The target was a pyridoxamine 5'-phosphate oxidase family protein from Pseudomonadota: MAEALHEWARALDTLHTQVWKRLERGVADRRAPARHPTLASVDGKGMPQARTVVLRAAHHDTASLNIYTDCHADKVSEVRANPYAALHIWDNIAHLQIRFSTEVVVHTGEALKSIWEQLSDHAQSCYGFHPASGDVIAESLAYEKYPDLKAFAMLELSIQQMDILHLGHRHRRARFQRDDDWAGQWVVP

The starting design was a minibinder of 93 residues: GVIIKAEFPVTKEQLEELKSKLKEIGITKLDFDKAEPVATTDKYALYIYKDGEGKITILLFDDPPDEPGQKITEEQMEEAIKAVKEFVKKYKK

The predicted pose of the binder on its target:
Amino acid sequence: MAEALHEWARALDTLHTQVWKRLERGVADRRAPARHPTLASVDGKGMPQARTVVLRAAHHDTASLNIYTDCHADKVSEVRANPYAALHIWDNIAHLQIRFSTEVVVHTGEALKSIWEQLSDHAQSCYGFHPASGDVIAESLAYEKYPDLKAFAMLELSIQQMDILHLGHRHRRARFQRDDDWAGQWVVP
Amino acid sequence: GVIIKAEFPVTKEQLEELKSKLKEIGITKLDFDKAEPVATTDKYALYIYKDGEGKITILLFDDPPDEPGQKITEEQMEEAIKAVKEFVKKYKK
């Protein structure tokens, strides 16, 4: 008897809906796999770069995702120079590899004041380092935290394509595009 | 989406009170140490977890993703939601 593993993975529309439900859980639940995606970007030498980020918002209606970062972080300069990023999520419970191709807008300054003021003191302490993020230091903790709205950035990631792999008994892979209203198509795994 | 999100410190006695109420409703996995929901229906998922610092997190998710977890009836879930709301109101400071 074939195992009824994730019935929603058998159809494009239910697979797409399930992805959004998992993103929404990632925004709400610190323990969810979608909370900590890997964000990939390209540096000034054309080299791929990747790091874990925290999913802060998921907007199904505009197909956009938000993350927060220090504006001095390498990822910010990278997406300013080349405004594209990939996101990768492995969801072990759902047996899903979720990948997004995105266009990135960097937001800074007074437009973020209301978001900044709603952050806890601990969360604010993640934005504003002396010396700056990425700088060489003589010892592992030779830096100070000076929370500062001027150091706070939000990356708005506009999803252009999803590439979704479900690892059932037989693997299923689908691609969804913004240009076809997320109708999707099956592709070889 | 999330229709309840509460995070606050609890005592062992308060935690056992919550566990007892959920057990009366029929929820059997009360360790609160897994990422999966403690109970689900087609409409709701209830997540409860406790960290090592004595803080509880309670999430009620409407229209949830499909997750492994104990399937309960909608009537049992209604009772669990009531119990959780009363617990949060009673102990969240």

The site was largely helical and rich in positive charge. The target presented Lys21, Arg22, Glu24, Arg25 and Ala28 on a helix, followed by Asp29, Arg30 and Arg31 in a loop, with Trp8, Gln18 and Ile93 to one side. The binder met this surface with three strands and two loops. All structures and outcomes described here were computed, and no binder was made or tested.

The first variant combined Lys34Glu and Asp66Pro, and it came out far behind the starting design in the prediction. Binder Lys34 had made a backbone hydrogen bond to target Arg31, while Asp66 had bonded to target Trp8 and, through its backbone, to Gln18 and Arg22. The variant could not be placed reliably on the target. Proline has no polar side chain and restricts the backbone, so it may have disrupted this network, although the two replacements were not separated.

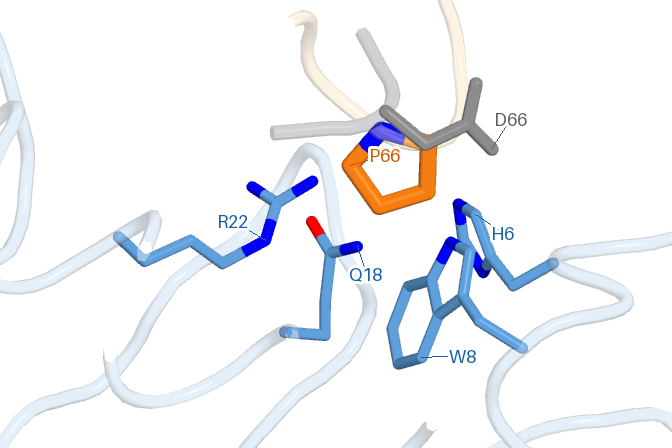
Asp66Pro laid onto the parent's pose near target His6, Trp8, Gln18 and Arg22, with the old side chain gray, the new one orange and target residues blue. Throughout, dashed lines are the polar contacts of just the one model drawn; the description keeps to bonds found in a majority of the models.

Ala35Leu with Tyr49Gln also fell far behind, with no dependable binding arrangement. In the parent sequence, the backbone of Ala35 bonded to target Arg25, and Tyr49 lay against target Asp29 and Arg31 while hydrogen-bonding to Asp29. Losing that ring, crowding the binder loop with leucine, or both could have been responsible.

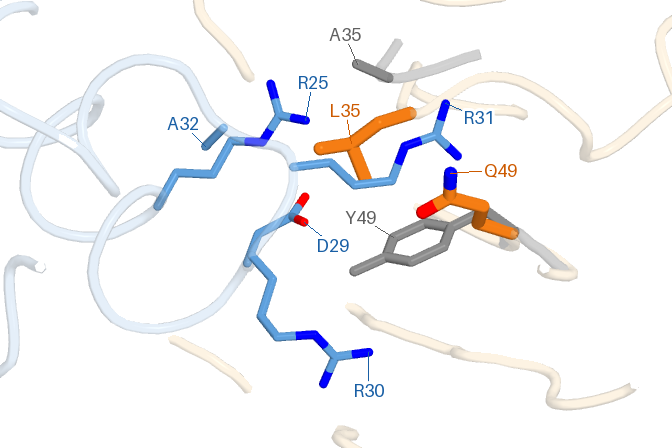
Ala35Leu and Tyr49Gln laid onto the parent's pose near target Arg25, Asp29, Arg30 and Arg31.

Phe61Met came out ahead in the prediction and became the parent sequence. Like phenylalanine, methionine rested against target Glu24 and Arg25 from the binder's fourth strand, and binder Gly1 gained a backbone hydrogen bond to Glu24. A flexible nonpolar chain may have fitted the hydrocarbon stems of these charged residues better than a rigid ring.

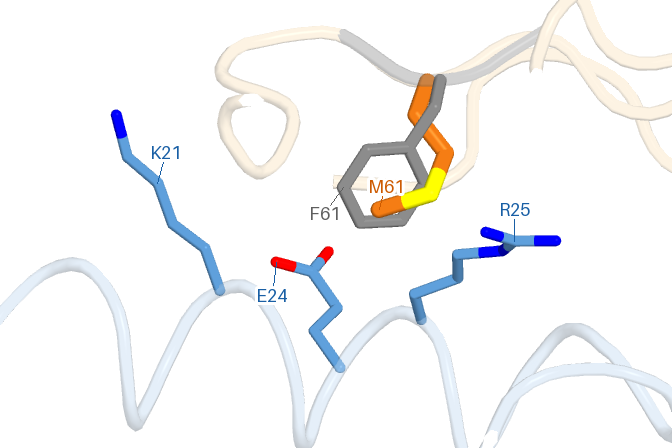
Phe61Met beside target Lys21, Glu24 and Arg25.

Pro64Ala left the prediction about level and was not kept. Both side chains at this binder loop position only grazed target Lys21, which suggested that the proline ring contributed little directly.

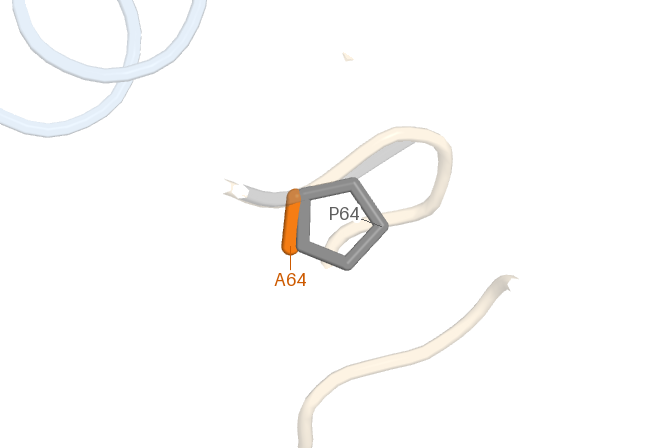
Pro64Ala, with no target residue close enough to be drawn.

With Thr57Glu and Glu67Leu, the design moved ahead, and both were carried forward. Binder Thr57 had scarcely reached target Arg30, whereas the longer, negative glutamate lay against it and formed salt bridges to Arg30 and Arg31. Leu67 gave up a salt bridge to target Arg25 and only brushed Arg22 and Arg25. Elsewhere, binder Tyr47 gained a hydrogen bond to Arg25 and Met61 reached target Ala28, while Val2 lost a backbone bond to target Glu24. The new charge pairs offered a plausible explanation, but neither replacement could be credited alone.

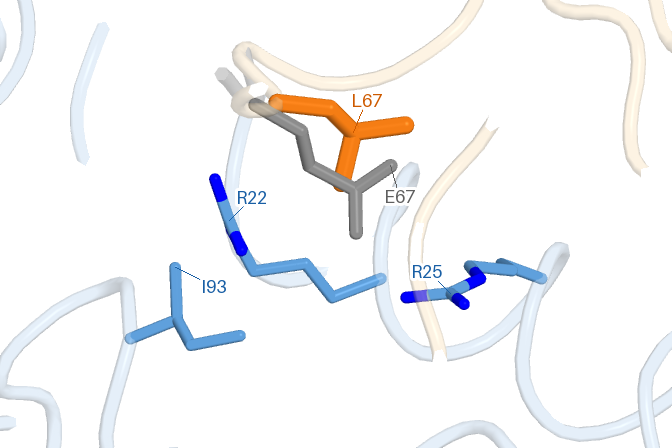
Glu67Leu near target Arg22, Arg25 and Ile93.

The prediction put Glu57Arg with Leu59His far behind the new parent sequence. Binder Glu57 had paired with two target arginines, and Leu59 had covered target Ala28 and Asp29. No convincing complex emerged for the variant. Arginine would have brought like charges together, and histidine made a nonpolar contact more polar; either could have been costly.

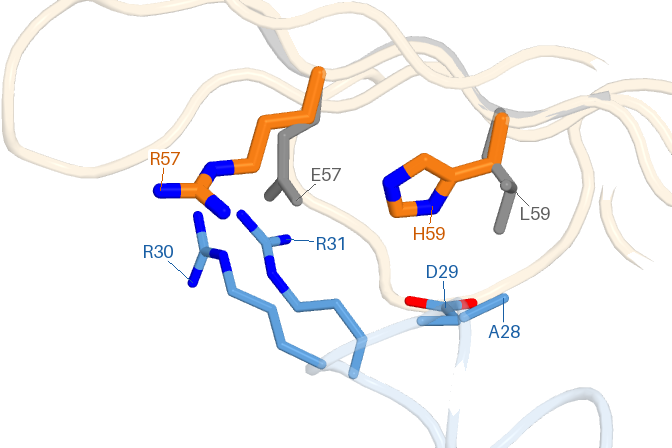
Glu57Arg and Leu59His laid onto the parent's pose near target Ala28, Asp29, Arg30 and Arg31.

Ala35Ser with Tyr49Gln likewise finished far behind. Binder Ser35 kept the backbone bond to target Arg25 and added contact with Arg31. Gln49 touched and hydrogen-bonded to Arg31, but lost the tyrosine's bonds to target Arg25 and Asp29 and its packing against Asp29. Since glutamine had now fared poorly with two different partners, the missing tyrosine was the likelier cause.

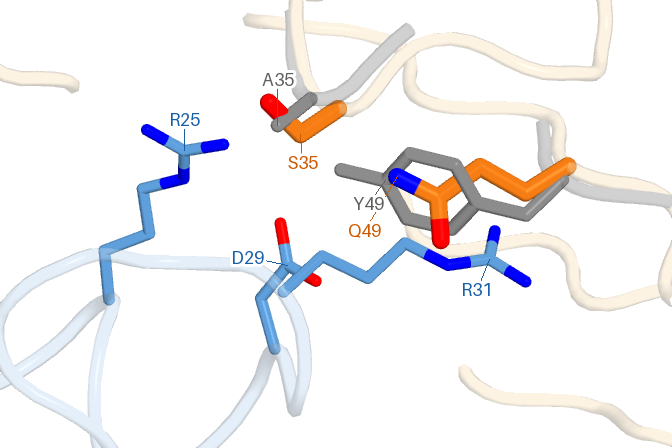
Ala35Ser and Tyr49Gln beside target Arg25, Asp29 and Arg31.

Ala35Phe with Tyr49Trp came out far behind as well, and its position on the target was uncertain. Tryptophan kept an aromatic ring at binder position 49 but lacked the hydroxyl suited to bonding with target Asp29. Together with phenylalanine in place of the small Ala35, it may also have overfilled the space beside target Arg25 and Arg31.

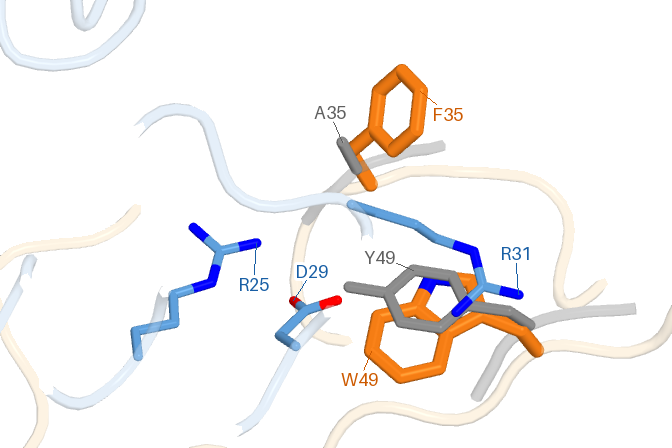
Ala35Phe and Tyr49Trp near target Arg25, Asp29 and Arg31.

Tyr47Phe with Glu57Tyr pulled ahead in the prediction and gave the next parent sequence. Binder Phe47 still lay against target Arg25, though without the hydrogen bond. Tyr57 exchanged two salt bridges for a hydrogen bond to target Arg30 and kept the packing there. The backbones of binder Phe32, Asp33 and Lys34 gained bonds to target Arg31, while Tyr49 lost its bond to Arg25 and Met61 its contact with Ala28. Aromatic rings pair well with arginine, and Arg31 may have been freed to engage the binder loop, but each replacement's share remained unknown. Evidently position 57 did not require a negative charge.

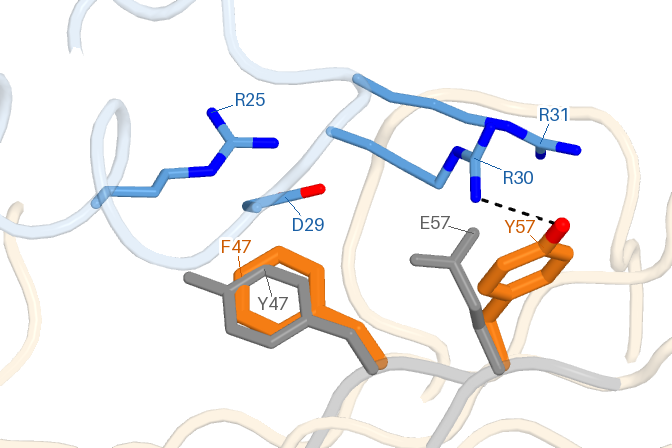
Tyr47Phe and Glu57Tyr beside target Arg25, Asp29, Arg30 and Arg31.

Glu7Arg with Phe47Tyr dropped far behind and yielded no trustworthy complex. Binder Glu7 had formed a salt bridge with target Arg30, and Phe47 had rested against target Arg25. Earlier parents had tolerated Tyr47, so suspicion fell mainly on the charge reversal, which would have turned attraction into repulsion.

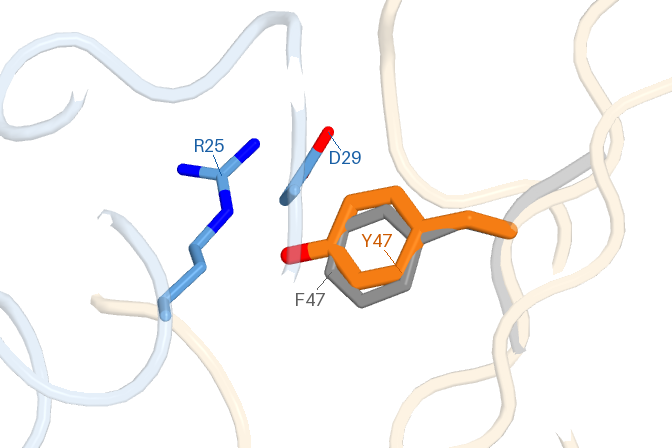
Phe47Tyr laid onto the parent's pose near target Arg25 and Asp29.

Tyr49Thr with Asp66Trp came out behind. Binder Trp66 spread over target Leu5, His6, Trp8 and Ile93 and bonded to the Leu5 backbone, but lost the hydrogen bond to Trp8. Thr49 bonded to target Arg31 and abandoned Asp29, while binder Phe32, Asp33 and Lys50 lost their backbone bonds to Arg31. Broader contact at one end apparently did not repay these losses.

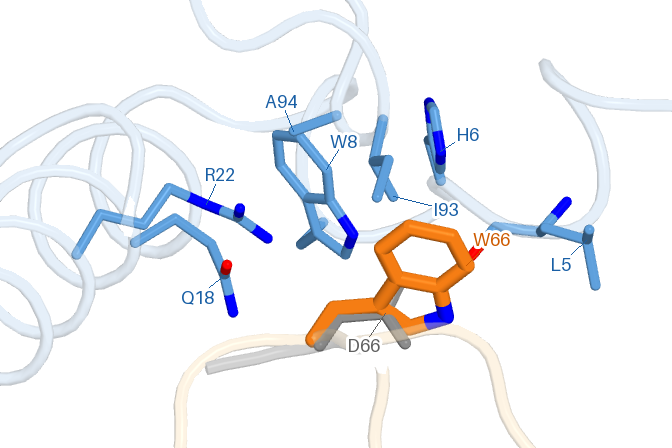
Asp66Trp among target Leu5, His6, Trp8, Gln18, Arg22 and Ile93.

Pro64Asn alone sent the design far behind, leaving no reliable placement. Binder Pro64 had only skimmed target Lys21, so the contacts did not explain the result. Because alanine had been tolerated in an earlier parent, an effect of asparagine on loop shape seemed more plausible than a strict need for proline.

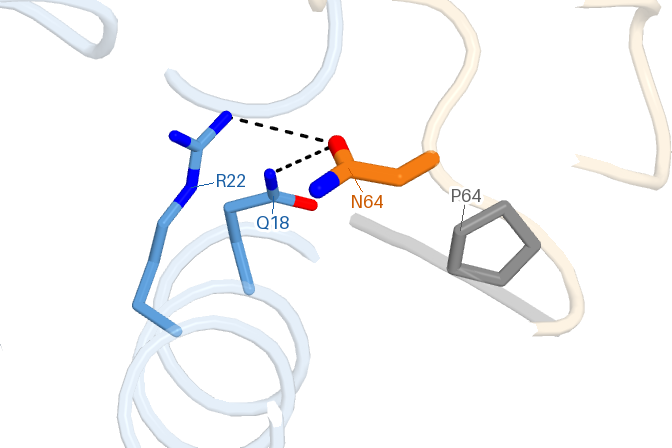
Pro64Asn near target Gln18 and Arg22.

Tyr49Trp with Pro64Glu also ended far behind, without a credible binding arrangement. It removed the binder tyrosine that engaged target Asp29 and Arg31 and altered the sensitive loop position near target Lys21. Either replacement might have been enough.

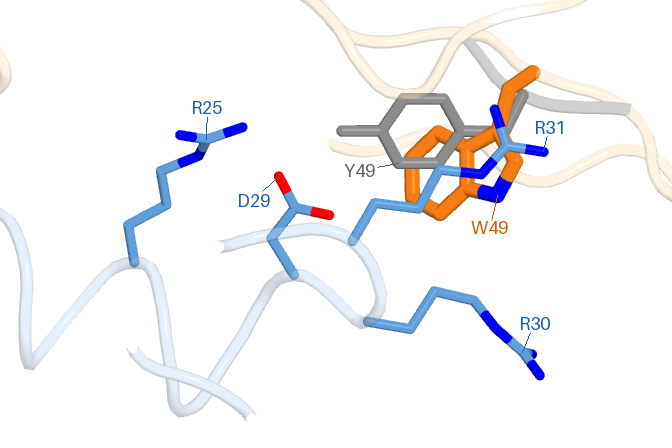
Tyr49Trp laid onto the parent's pose near target Arg25, Asp29, Arg30 and Arg31.

Tyr49Glu with Asp66His trailed the parent sequence in the prediction. Binder Glu49 formed salt bridges to target Arg30 and Arg31 but left Asp29, and the backbone bonds from binder Phe32, Asp33 and Lys50 to Arg31 again disappeared. His66 preserved the aspartate's contacts and added contact with target Leu5. This pointed to position 49, where complementary charge seemed a poor substitute for tyrosine.

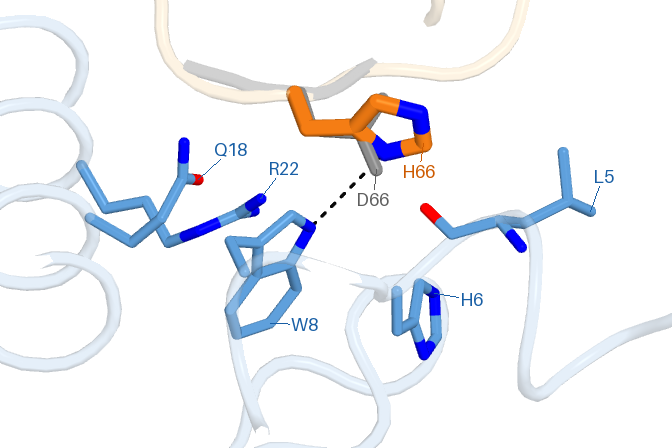
Asp66His among target Leu5, His6, Trp8, Gln18 and Arg22.

Pro64Val with Asp66Asn came out behind. Valine, like proline, only grazed target Lys21. Binder Asn66 kept its backbone bonds and gained a hydrogen bond and packing with target Gln18, but lost the bond to Trp8. Binder Met61 regained target Ala28, and Lys34 lost its backbone bond to target Arg31. Removing a negative charge near target Arg22 may have mattered, as may a change in loop shape.

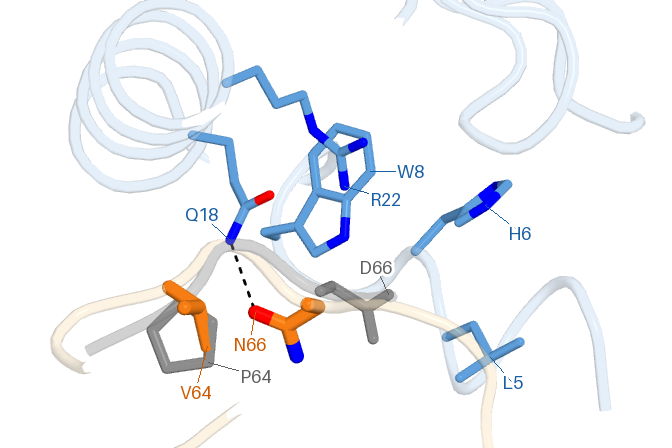
Pro64Val and Asp66Asn near target Trp8, Gln18 and Arg22.

The best design overall carried Tyr47Phe, Thr57Tyr, Phe61Met and Glu67Leu, and it came out far ahead of the start, with a confidently predicted interface: GVIIKAEFPVTKEQLEELKSKLKEIGITKLDFDKAEPVATTDKYALFIYKDGEGKIYILLMDDPPDLPGQKITEEQMEEAIKAVKEFVKKYKK

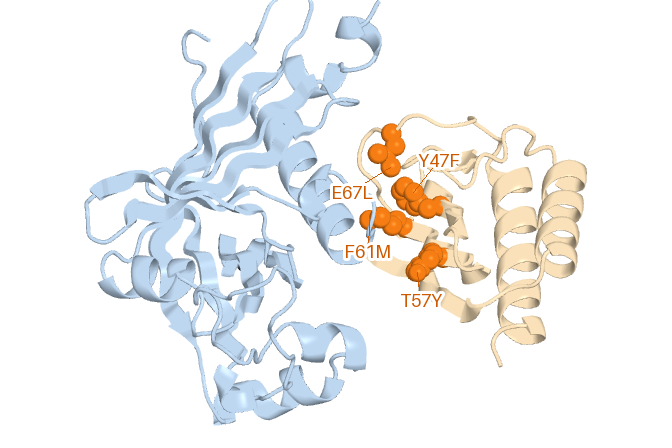
The final complex, with the target pale blue, the binder pale orange and side chains that differed from the start as orange spheres.

The predictions favored a binder that met the target's arginines with rings, nonpolar chains and backbone hydrogen bonds as well as charge. Binder Phe47 and Met61 lay against target Arg25, Leu59 covered Ala28 and Asp29, Tyr57 and Glu7 held Arg30, and the backbone of binder residues 32 to 35 engaged Arg31 and Arg25. Tyrosine was preferred at binder position 49, spanning target Asp29 and Arg31, and aspartate at 66, beside target Trp8, Gln18 and Arg22. Every variant that changed either fell behind, though always with a second replacement. The predictions also favored keeping alanine at binder position 35 and proline or alanine at 64, and they argued against asparagine at 64 and, less directly, against arginine at 7 or 57, facing target Arg30.